Client: An arginine projects from a helix of my target, an XRE family transcriptional regulator from unclassified Caudoviricetes. What does an antibody Fv need to engage the surface around it?

The target sequence is: MGVLKIKEAIEMAKSKGVKITQMKIARKIWPDSTPAAQRVNMYNLVNGETARVSPDWIKIISEECGVTADFLLGINKDE

The starting Fv is: VH: EVQLVESGGGLIQPGGSLRLSCAASGLTFSDDIMSWVRQAPGKGLEWVSVIYNERYIFYADSVKGRFTISRDNSKNTLYLQMNSLRAEDTAVYYCARYYFDDESWGQGTLVTVSS VL: DIQMTQSPSSLSASVGDRVTITCQASQDDSLELNWYQQKPGKAPKLLIYDDDELYTGVPSRFSGSGSGTDFTFTISSLQPEDIATYYCQQIAPNSWTFGQGTRLEIK

Folding the sequences together gives this model.
């Protein structure tokens, strides 16, 4: 299972003046969850520990950070 | 309205053990984030540990293997089991709670590790 | 653990001055950064969370900014009640590291 490029997407967004953090993203992905659940879920997502990643989460991250889904997934990234 | 009260501090010799408690009132624990933060006399704040839930618990490097954070939601109490205590563990120990936009701190309990 | 380097370690300023405190993280961590005020004998009080969000009930003269590894805390017009020690804290999923603190005094 690949690791989503969330940290990289945030840094790209910040370089463009977007005010975004992992926790701001987590609150948008899981708006009905407690802060504890949001942090655990984001920890797992960033570290590649999430068993099943929703396409809706990828869409939200892509929109908030201004990156493509392919960027987040690392699909076309050379090693 | 939310109050956190730490207890269990005291004087202990190096190598000893102590268990700190943090009792909460004005709320019922559920998915609260809880942490321990310490402050040596005249020094700055040092994070010690955080518990998100039973499976996601983290420690500062300085206490890994010696300290264990836990909580009992039925008793609204957070714990810190401190083993193999050292002089550098001497500090006021605060518990803190994070829930949505709310953050609460206790007033601290003093642990002194000295011969 | 991440190291947080806070500057300056102490600062004297006059009422009405603009005060700036900086923090630098040892790693480029995109999580969130908080700022705390602590007065002698008291527990810390949260002022700024999530890099730049003002905590409820905190006066608007306090602000935070920054990204990547470099963060700044500002008091736009220093008041006598702002005498305290200030701390940054970086929240990573697995560590909640504080800076070493900045003691602020009024001239």
């Amino acid at each position: 299972m690949g690791v989503l490029k969330i940290k990289e997407a945030i840094e790209m967004a910040k370089s463009k003046g977007v005010k975004i953090t992992q926790m701001k993203i987590a609150r948008k992905i899981w708006p009905d969850s407690t802060p504890a659940a949001q942090r655990v879920n984001m920890y797992n997502l960033v570290n590649g520990e999430t068993a099943r990643v929703s396409p809706d989460w990828i869409k939200i991250i892509s929109e908030e950070c201004g990156v493509t889904a392919d960027f987040l997934l690392g699909i076309n990234k050379d090693e | 309205e939310v109050q956190l009260v730490e207890s269990g501090g005291g004087l202990i010799q190096p190598g000893g053990s102590l268990r700190l408690s943090c009792a909460a009132s004005g709320l019922t624990f559920s998915d609260d984030i809880m942490s321990w933060v310490r402050q040596a006399p005249g020094k700055g704040l040092e994070w010690v540990s955080v518990i998100y839930n039973e499976r996601y618990i983290f420690y500062a490097d300085s206490v890994k293997g010696r300290f264990t954070i836990s909580r009992d939601n039925s008793k609204n109490t957070l714990y810190l089991q401190m083993n193999s205590l050292r002089a550098e563990d001497t500090a006021v120990y605060y518990c803190a709670r994070y829930y949505f936009d709310d953050e609460s701190w206790g007033q601290g309990t003093l642990v002194t590790v000295s011969s | 653990d991440i190291q947080m380097t806070q500057s300056p370690s102490s600062l004297s300023a006059s009422v009405g001055d603009r005060v700036t405190i900086t923090c630098q993280a040892s790693q480029d961590d995109s999580l969130e950064l908080n700022w705390y005020q602590q007065k002698p004998g008291k527990a810390p009080k949260l002022l700024i969370y999530d890099d730049d969000e003002l905590y409820t009930g905190v006066p608007s003269r306090f602000s935070g900014s920054g990204s990547g590894t470099d963060f700044t805390f500002t008091i736009s017009s220093l008041q006598p009640e702002d005498i305290a020690t200030y701390y940054c804290q970086q929240i990573a999923p697995n560590s909640w590291t504080f800076g070493q603190g900045t003691r602020l005094e009024i001239k």

Consultant: Every structure and outcome here is predicted, and none is measured. Numbering is sequential along each chain, without an antibody scheme. That arginine, target R39, initially pairs with light E32. Acidic light CDR-L2 faces target K19, K24 and R27, while heavy-chain aromatics cover target P35, V40 and Y43. Each variant is compared with the incumbent, the best design so far.

Client: Is light D50->Q/D51->H predicted to strengthen or weaken binding?

Consultant: Predicted to weaken it. In CDR-L2, D50 hydrogen-bonds to target T21 and pairs with K24 and R27; D51 grazes target K14 and T21. The variant has no reliable placement, plausibly because two negative charges disappear beside a basic patch.

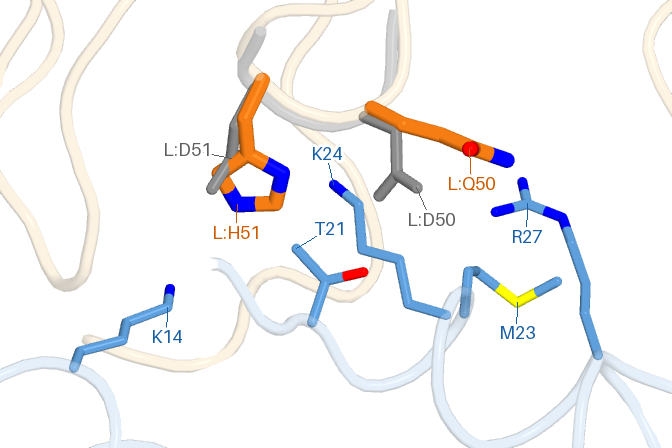
Light D50->Q/D51->H, overlaid on the earlier pose near target T21, K24 and R27, with old side chains gray, new ones orange and target residues blue. Throughout, dashed lines are the polar contacts of just the one model drawn; the text follows the consensus of the predictions, so the two can differ.

Client: Any benefit from heavy F100->I/light L31->I/light D50->Y?

Consultant: None; it is a predicted liability. The incumbent's F100, in CDR-H3, rests on target T34 and P35, and L31, in CDR-L1, meets target Q22. The variant's pose is uncertain. Losing D50's charge again is a suspect, though not isolated.

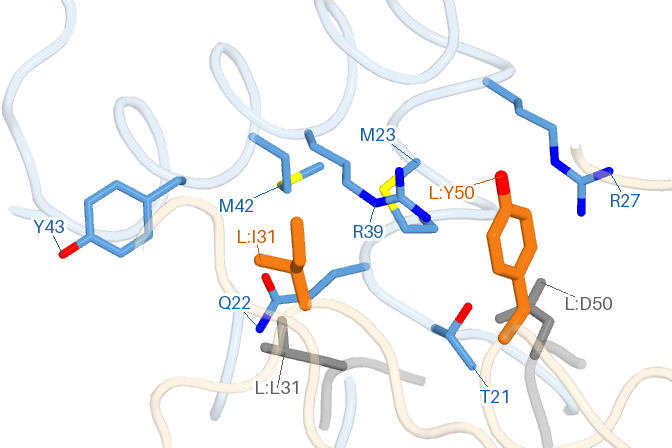
Light D50->Y/L31->I near target T21, Q22 and R27.

Client: Is predicted binding lower or higher after heavy Y52->F/heavy Y56->F/light D52->R?

Consultant: Far lower, by prediction, with no dependable pose. Both CDR-H2 tyrosines lose their hydroxyls, and Y56 was hydrogen-bonding to target N44. Arginine replaces an aspartate paired with target K19 and K24, inviting repulsion. Any of these could contribute.

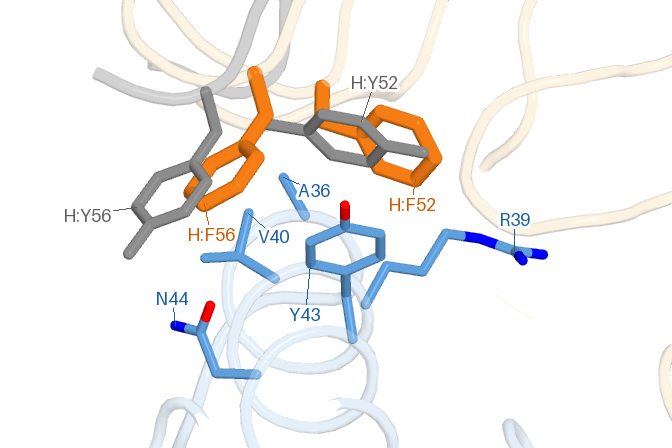
Heavy Y52->F/Y56->F near target R39, V40 and N44.

Client: Assess whether heavy F100->Y/light D29->N/light W96->Y damages predicted binding.

Consultant: It doesn't; predicted binding is stable. Y96, in CDR-L3, gains a hydrogen bond to target R39, and N29 brushes target K7. However, Y100 keeps only target P35, and light D52 loses target K19. The changes may cancel, and the incumbent stays.

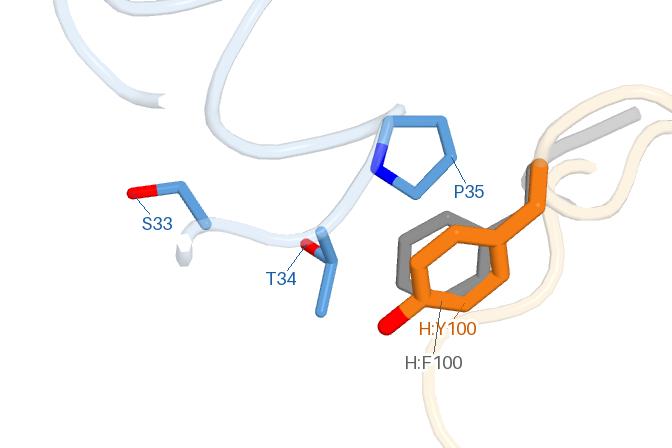
Heavy F100->Y near target T34 and P35.

Client: Sort heavy Y98->D by its prediction: stronger binder, weaker binder or no change?

Consultant: Predicted stronger, and it becomes the incumbent. This CDR-H3 tyrosine makes no lasting contact, whereas aspartate forms a salt bridge with target R39. That pairing apparently outweighs contacts lost elsewhere with target K19, Y43 and N44.

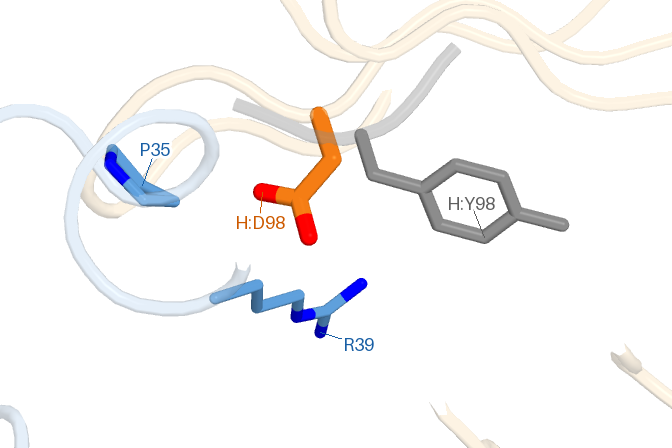
Heavy Y98->D near target P35 and R39.

Client: Would heavy F100->Y/light S30->G be expected to raise or lower binding?

Consultant: Raise it, most likely, so both carry forward. Y100 retains target T34 and P35. In CDR-L1, where serine only grazes target Q22, glycine makes a backbone-to-backbone hydrogen bond, perhaps through added flexibility. Light D29 also engages target K7 and Q22, although heavy D98's bridge lapses. Neither edit can claim sole credit.

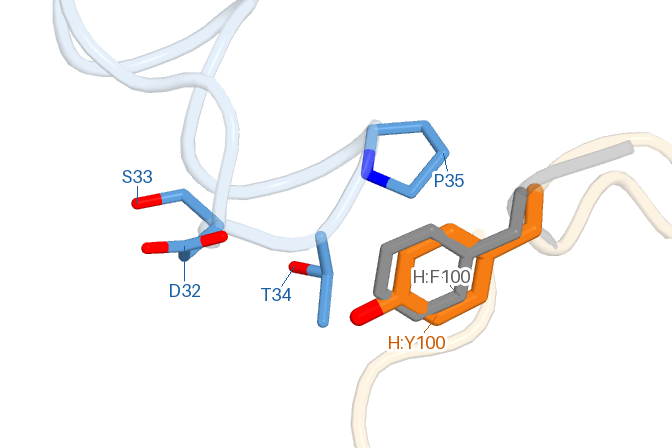
Heavy F100->Y near target S33, T34 and P35.

Client: Does heavy F58->Y/heavy Y100->N/light D29->M strengthen or weaken modelled binding?

Consultant: It is predicted to weaken it greatly. Position 58, in CDR-H2, leaves target Y43, N100 scarcely reaches target P35, and M29 gives up the links to target K7 and Q22. Losing both a ring and a charge probably costs more than heavy D98's restored bridge returns.

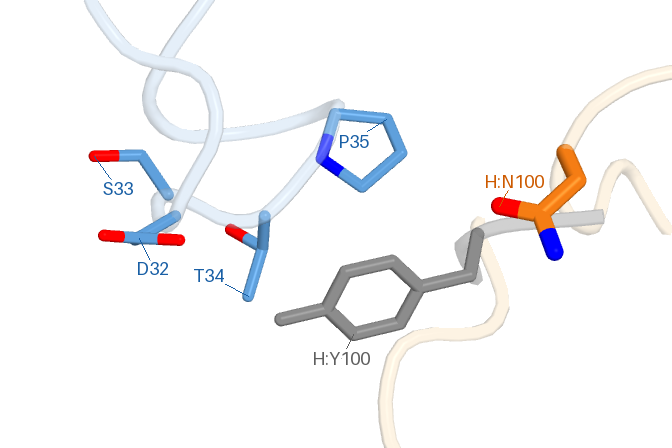
Heavy Y100->N near target T34 and P35.

Client: Any benefit from heavy F58->Y/light L31->I/light W96->F?

Consultant: Yes, a predicted benefit, making this the incumbent. The pose shifts: I31 nestles against target M23, R39 and Y43, where leucine only skimmed Q22. Heavy D98 regains target R39, and heavy Y100 reaches target M23. Y58 lets go of target Y43, and F96 grazes R39. Better nonpolar packing may explain the shared gain.

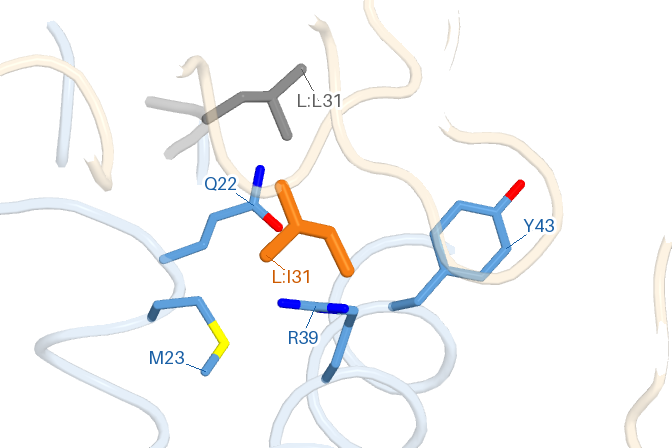
Light L31->I near target M23, R39 and Y43.

Client: Is computed binding lower or higher after light I31->L/E32->D/P93->I?

Consultant: Lower, in the prediction. L31 trades target Y43 for Q22 and M42, D32 keeps the bridge to target R39, and I93, in CDR-L3, adds target V40 to its Y43 contact. These contacts don't clearly explain the decline.

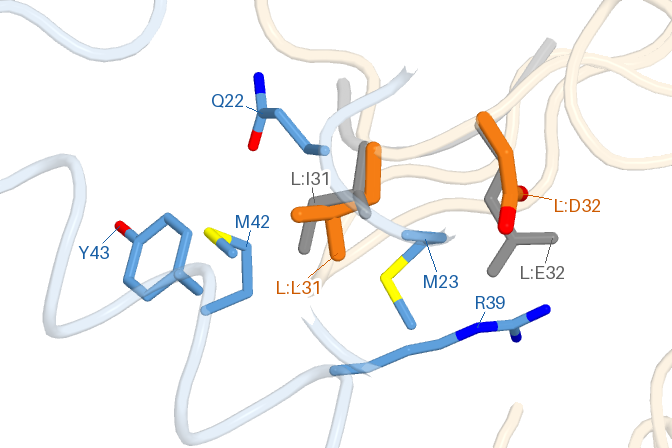
Light I31->L/E32->D near target M23, R39 and Y43.

Client: Is light E53->P predicted to damage binding?

Consultant: It isn't; computed binding holds steady, and the incumbent remains. Proline forfeits salt bridges with target K19 and K24 but still leans on K24. Neighbouring CDR-L2 aspartates may supply enough charge.

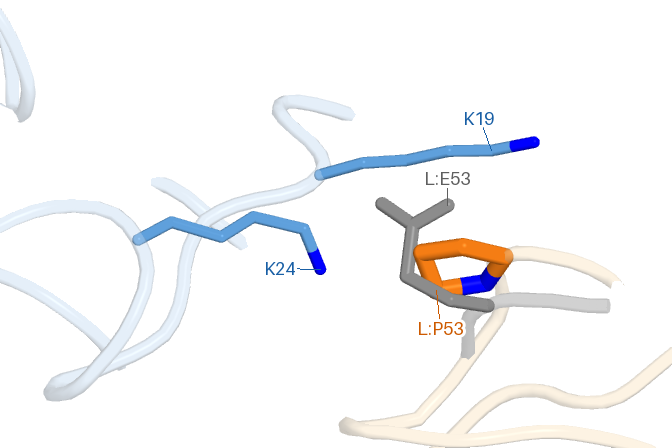
Light E53->P near target K19 and K24.

Client: Which bin for heavy E54->D: stronger, weaker or no change?

Consultant: No change predicted, so it isn't kept. Neither acid at this CDR-H2 position makes lasting contact with the target.

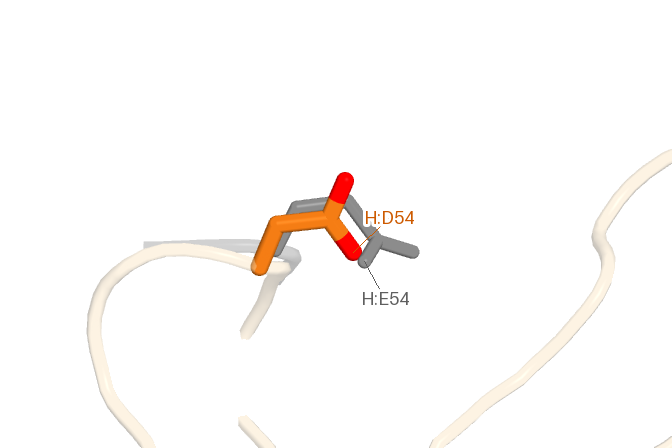
Heavy E54->D, with no target residue near enough to draw.

Client: Against the incumbent, would light E32->A be expected to raise or lower binding?

Consultant: It is predicted to lower it. This CDR-L1 glutamate lies against target M23 and pairs with R39. Alanine does neither, presumably lacking both reach and charge.

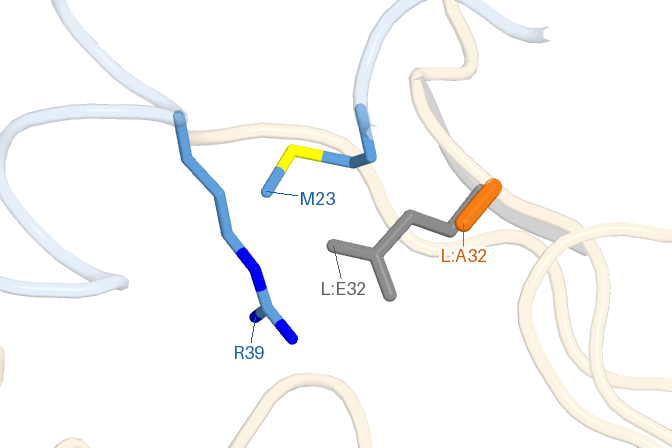
Light E32->A near target M23 and R39.

Client: Is light I91->E predicted to strengthen or weaken binding?

Consultant: Predicted to weaken it sharply. The CDR-L3 isoleucine rests against target R39. Glutamate forms a salt bridge there, but the pose moves, and heavy D98, Y99 and Y100 lose target R39, P35 and M23, respectively. Another acid may simply compete for an arginine that already has partners.

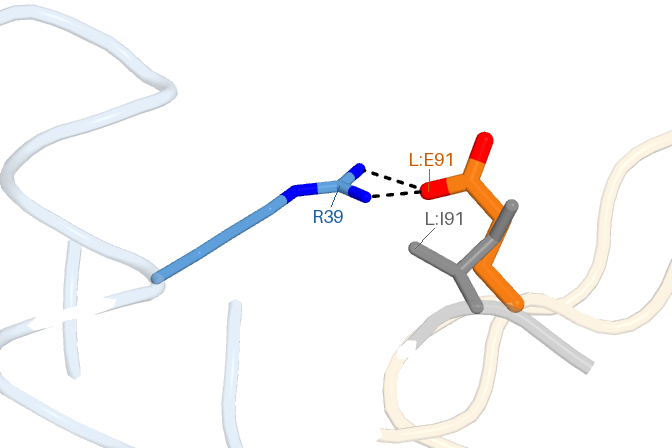
Light I91->E beside target R39.

Client: Any benefit from heavy Y52->F alone?

Consultant: None; it is a major predicted liability. Both rings contact target A36 and R39. The hydroxyl seems to matter, but the contacts don't show why.

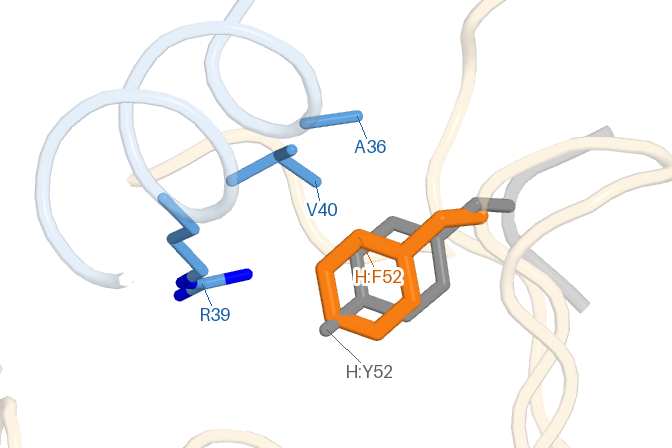
Heavy Y52->F near target A36, R39 and V40.

Client: Is predicted binding lower or higher after heavy Y100->W?

Consultant: Modelled binding is lower. Tyrosine spans target M23, R27 and P35; tryptophan settles on T34 and P35, while heavy Y99 loses P35. The larger ring seems to fit less well, despite a new bridge from heavy D101 to target R27.

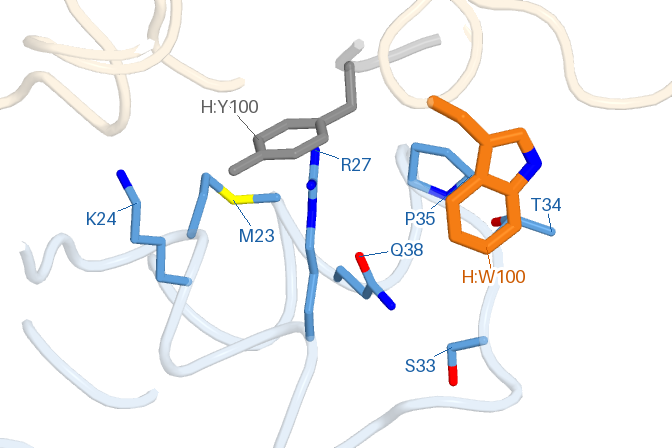
Heavy Y100->W near target M23, R27, T34 and P35.

Client: Assess whether light D50->T damages modelled binding.

Consultant: It does; predicted binding suffers badly. Threonine touches target T21 and M23 but loses the T21 hydrogen bond and K24 salt bridge. Light E53 also swaps its bridge from target K24 to R27. This isolated edit suggests that the aspartate anchors CDR-L2.

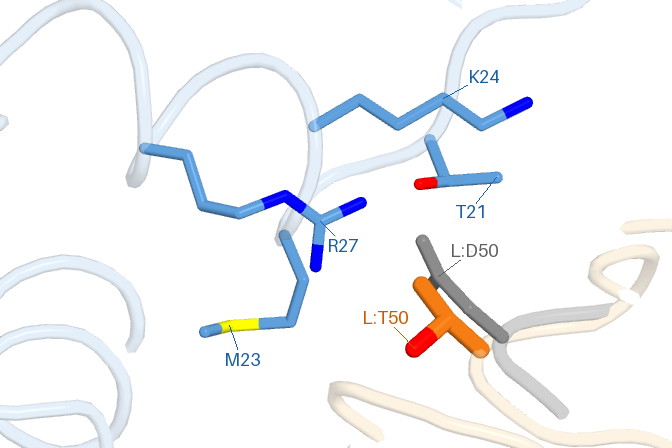
Light D50->T near target T21, M23 and K24.

Client: Where does heavy F29->L/light P93->I fall: stronger, weaker or no change?

Consultant: No predicted change. Position 29, in CDR-H1, stays clear of the target either way. I93 keeps target Y43 and adds V40, without evident reward. The incumbent stands.

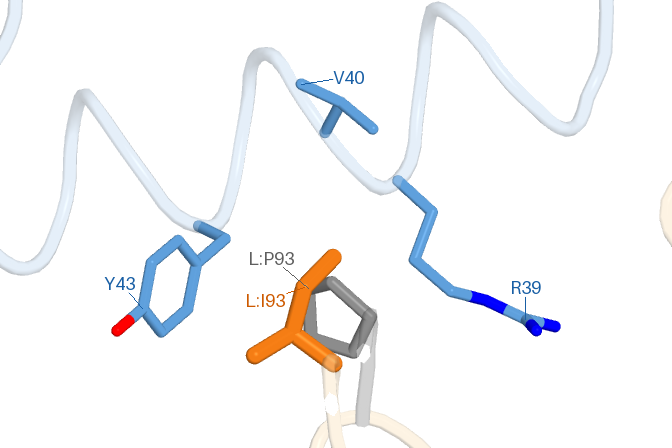
Light P93->I near target V40 and Y43.

Client: Which design is best overall?

Consultant: The one carrying heavy F58->Y/Y98->D/F100->Y and light S30->G/L31->I/W96->F. It is predicted to bind far better than the start, with a confidently modelled interface.

Its sequence is: VH: EVQLVESGGGLIQPGGSLRLSCAASGLTFSDDIMSWVRQAPGKGLEWVSVIYNERYIYYADSVKGRFTISRDNSKNTLYLQMNSLRAEDTAVYYCARDYYDDESWGQGTLVTVSS VL: DIQMTQSPSSLSASVGDRVTITCQASQDDGIELNWYQQKPGKAPKLLIYDDDELYTGVPSRFSGSGSGTDFTFTISSLQPEDIATYYCQQIAPNSFTFGQGTRLEIK

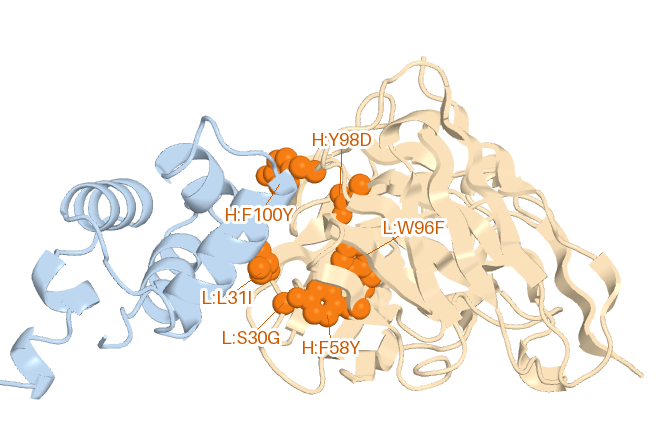
The final complex, with the target pale blue, the binder pale orange and side chains that differ from the start as orange spheres.

Client: What does this target want from a binder?

Consultant: The predictions favor surrounding target R39 with acids at heavy 98 and light 32, nonpolar isoleucine at light 91 and tyrosine at heavy 52. They favor aspartate at light 50 for target T21 and K24, within an acidic CDR-L2. Target M23 suits tyrosine at heavy 100, which also covers P35, and probably isoleucine at light 31, which reaches Y43. Light 53 and 93 and heavy 54 appear more tolerant.

The predictions argue against neutralizing light 50 or 32, removing heavy Y52's hydroxyl, enlarging heavy Y100 to tryptophan, or putting an acid at light 91, where a new salt bridge comes at the expense of existing contacts.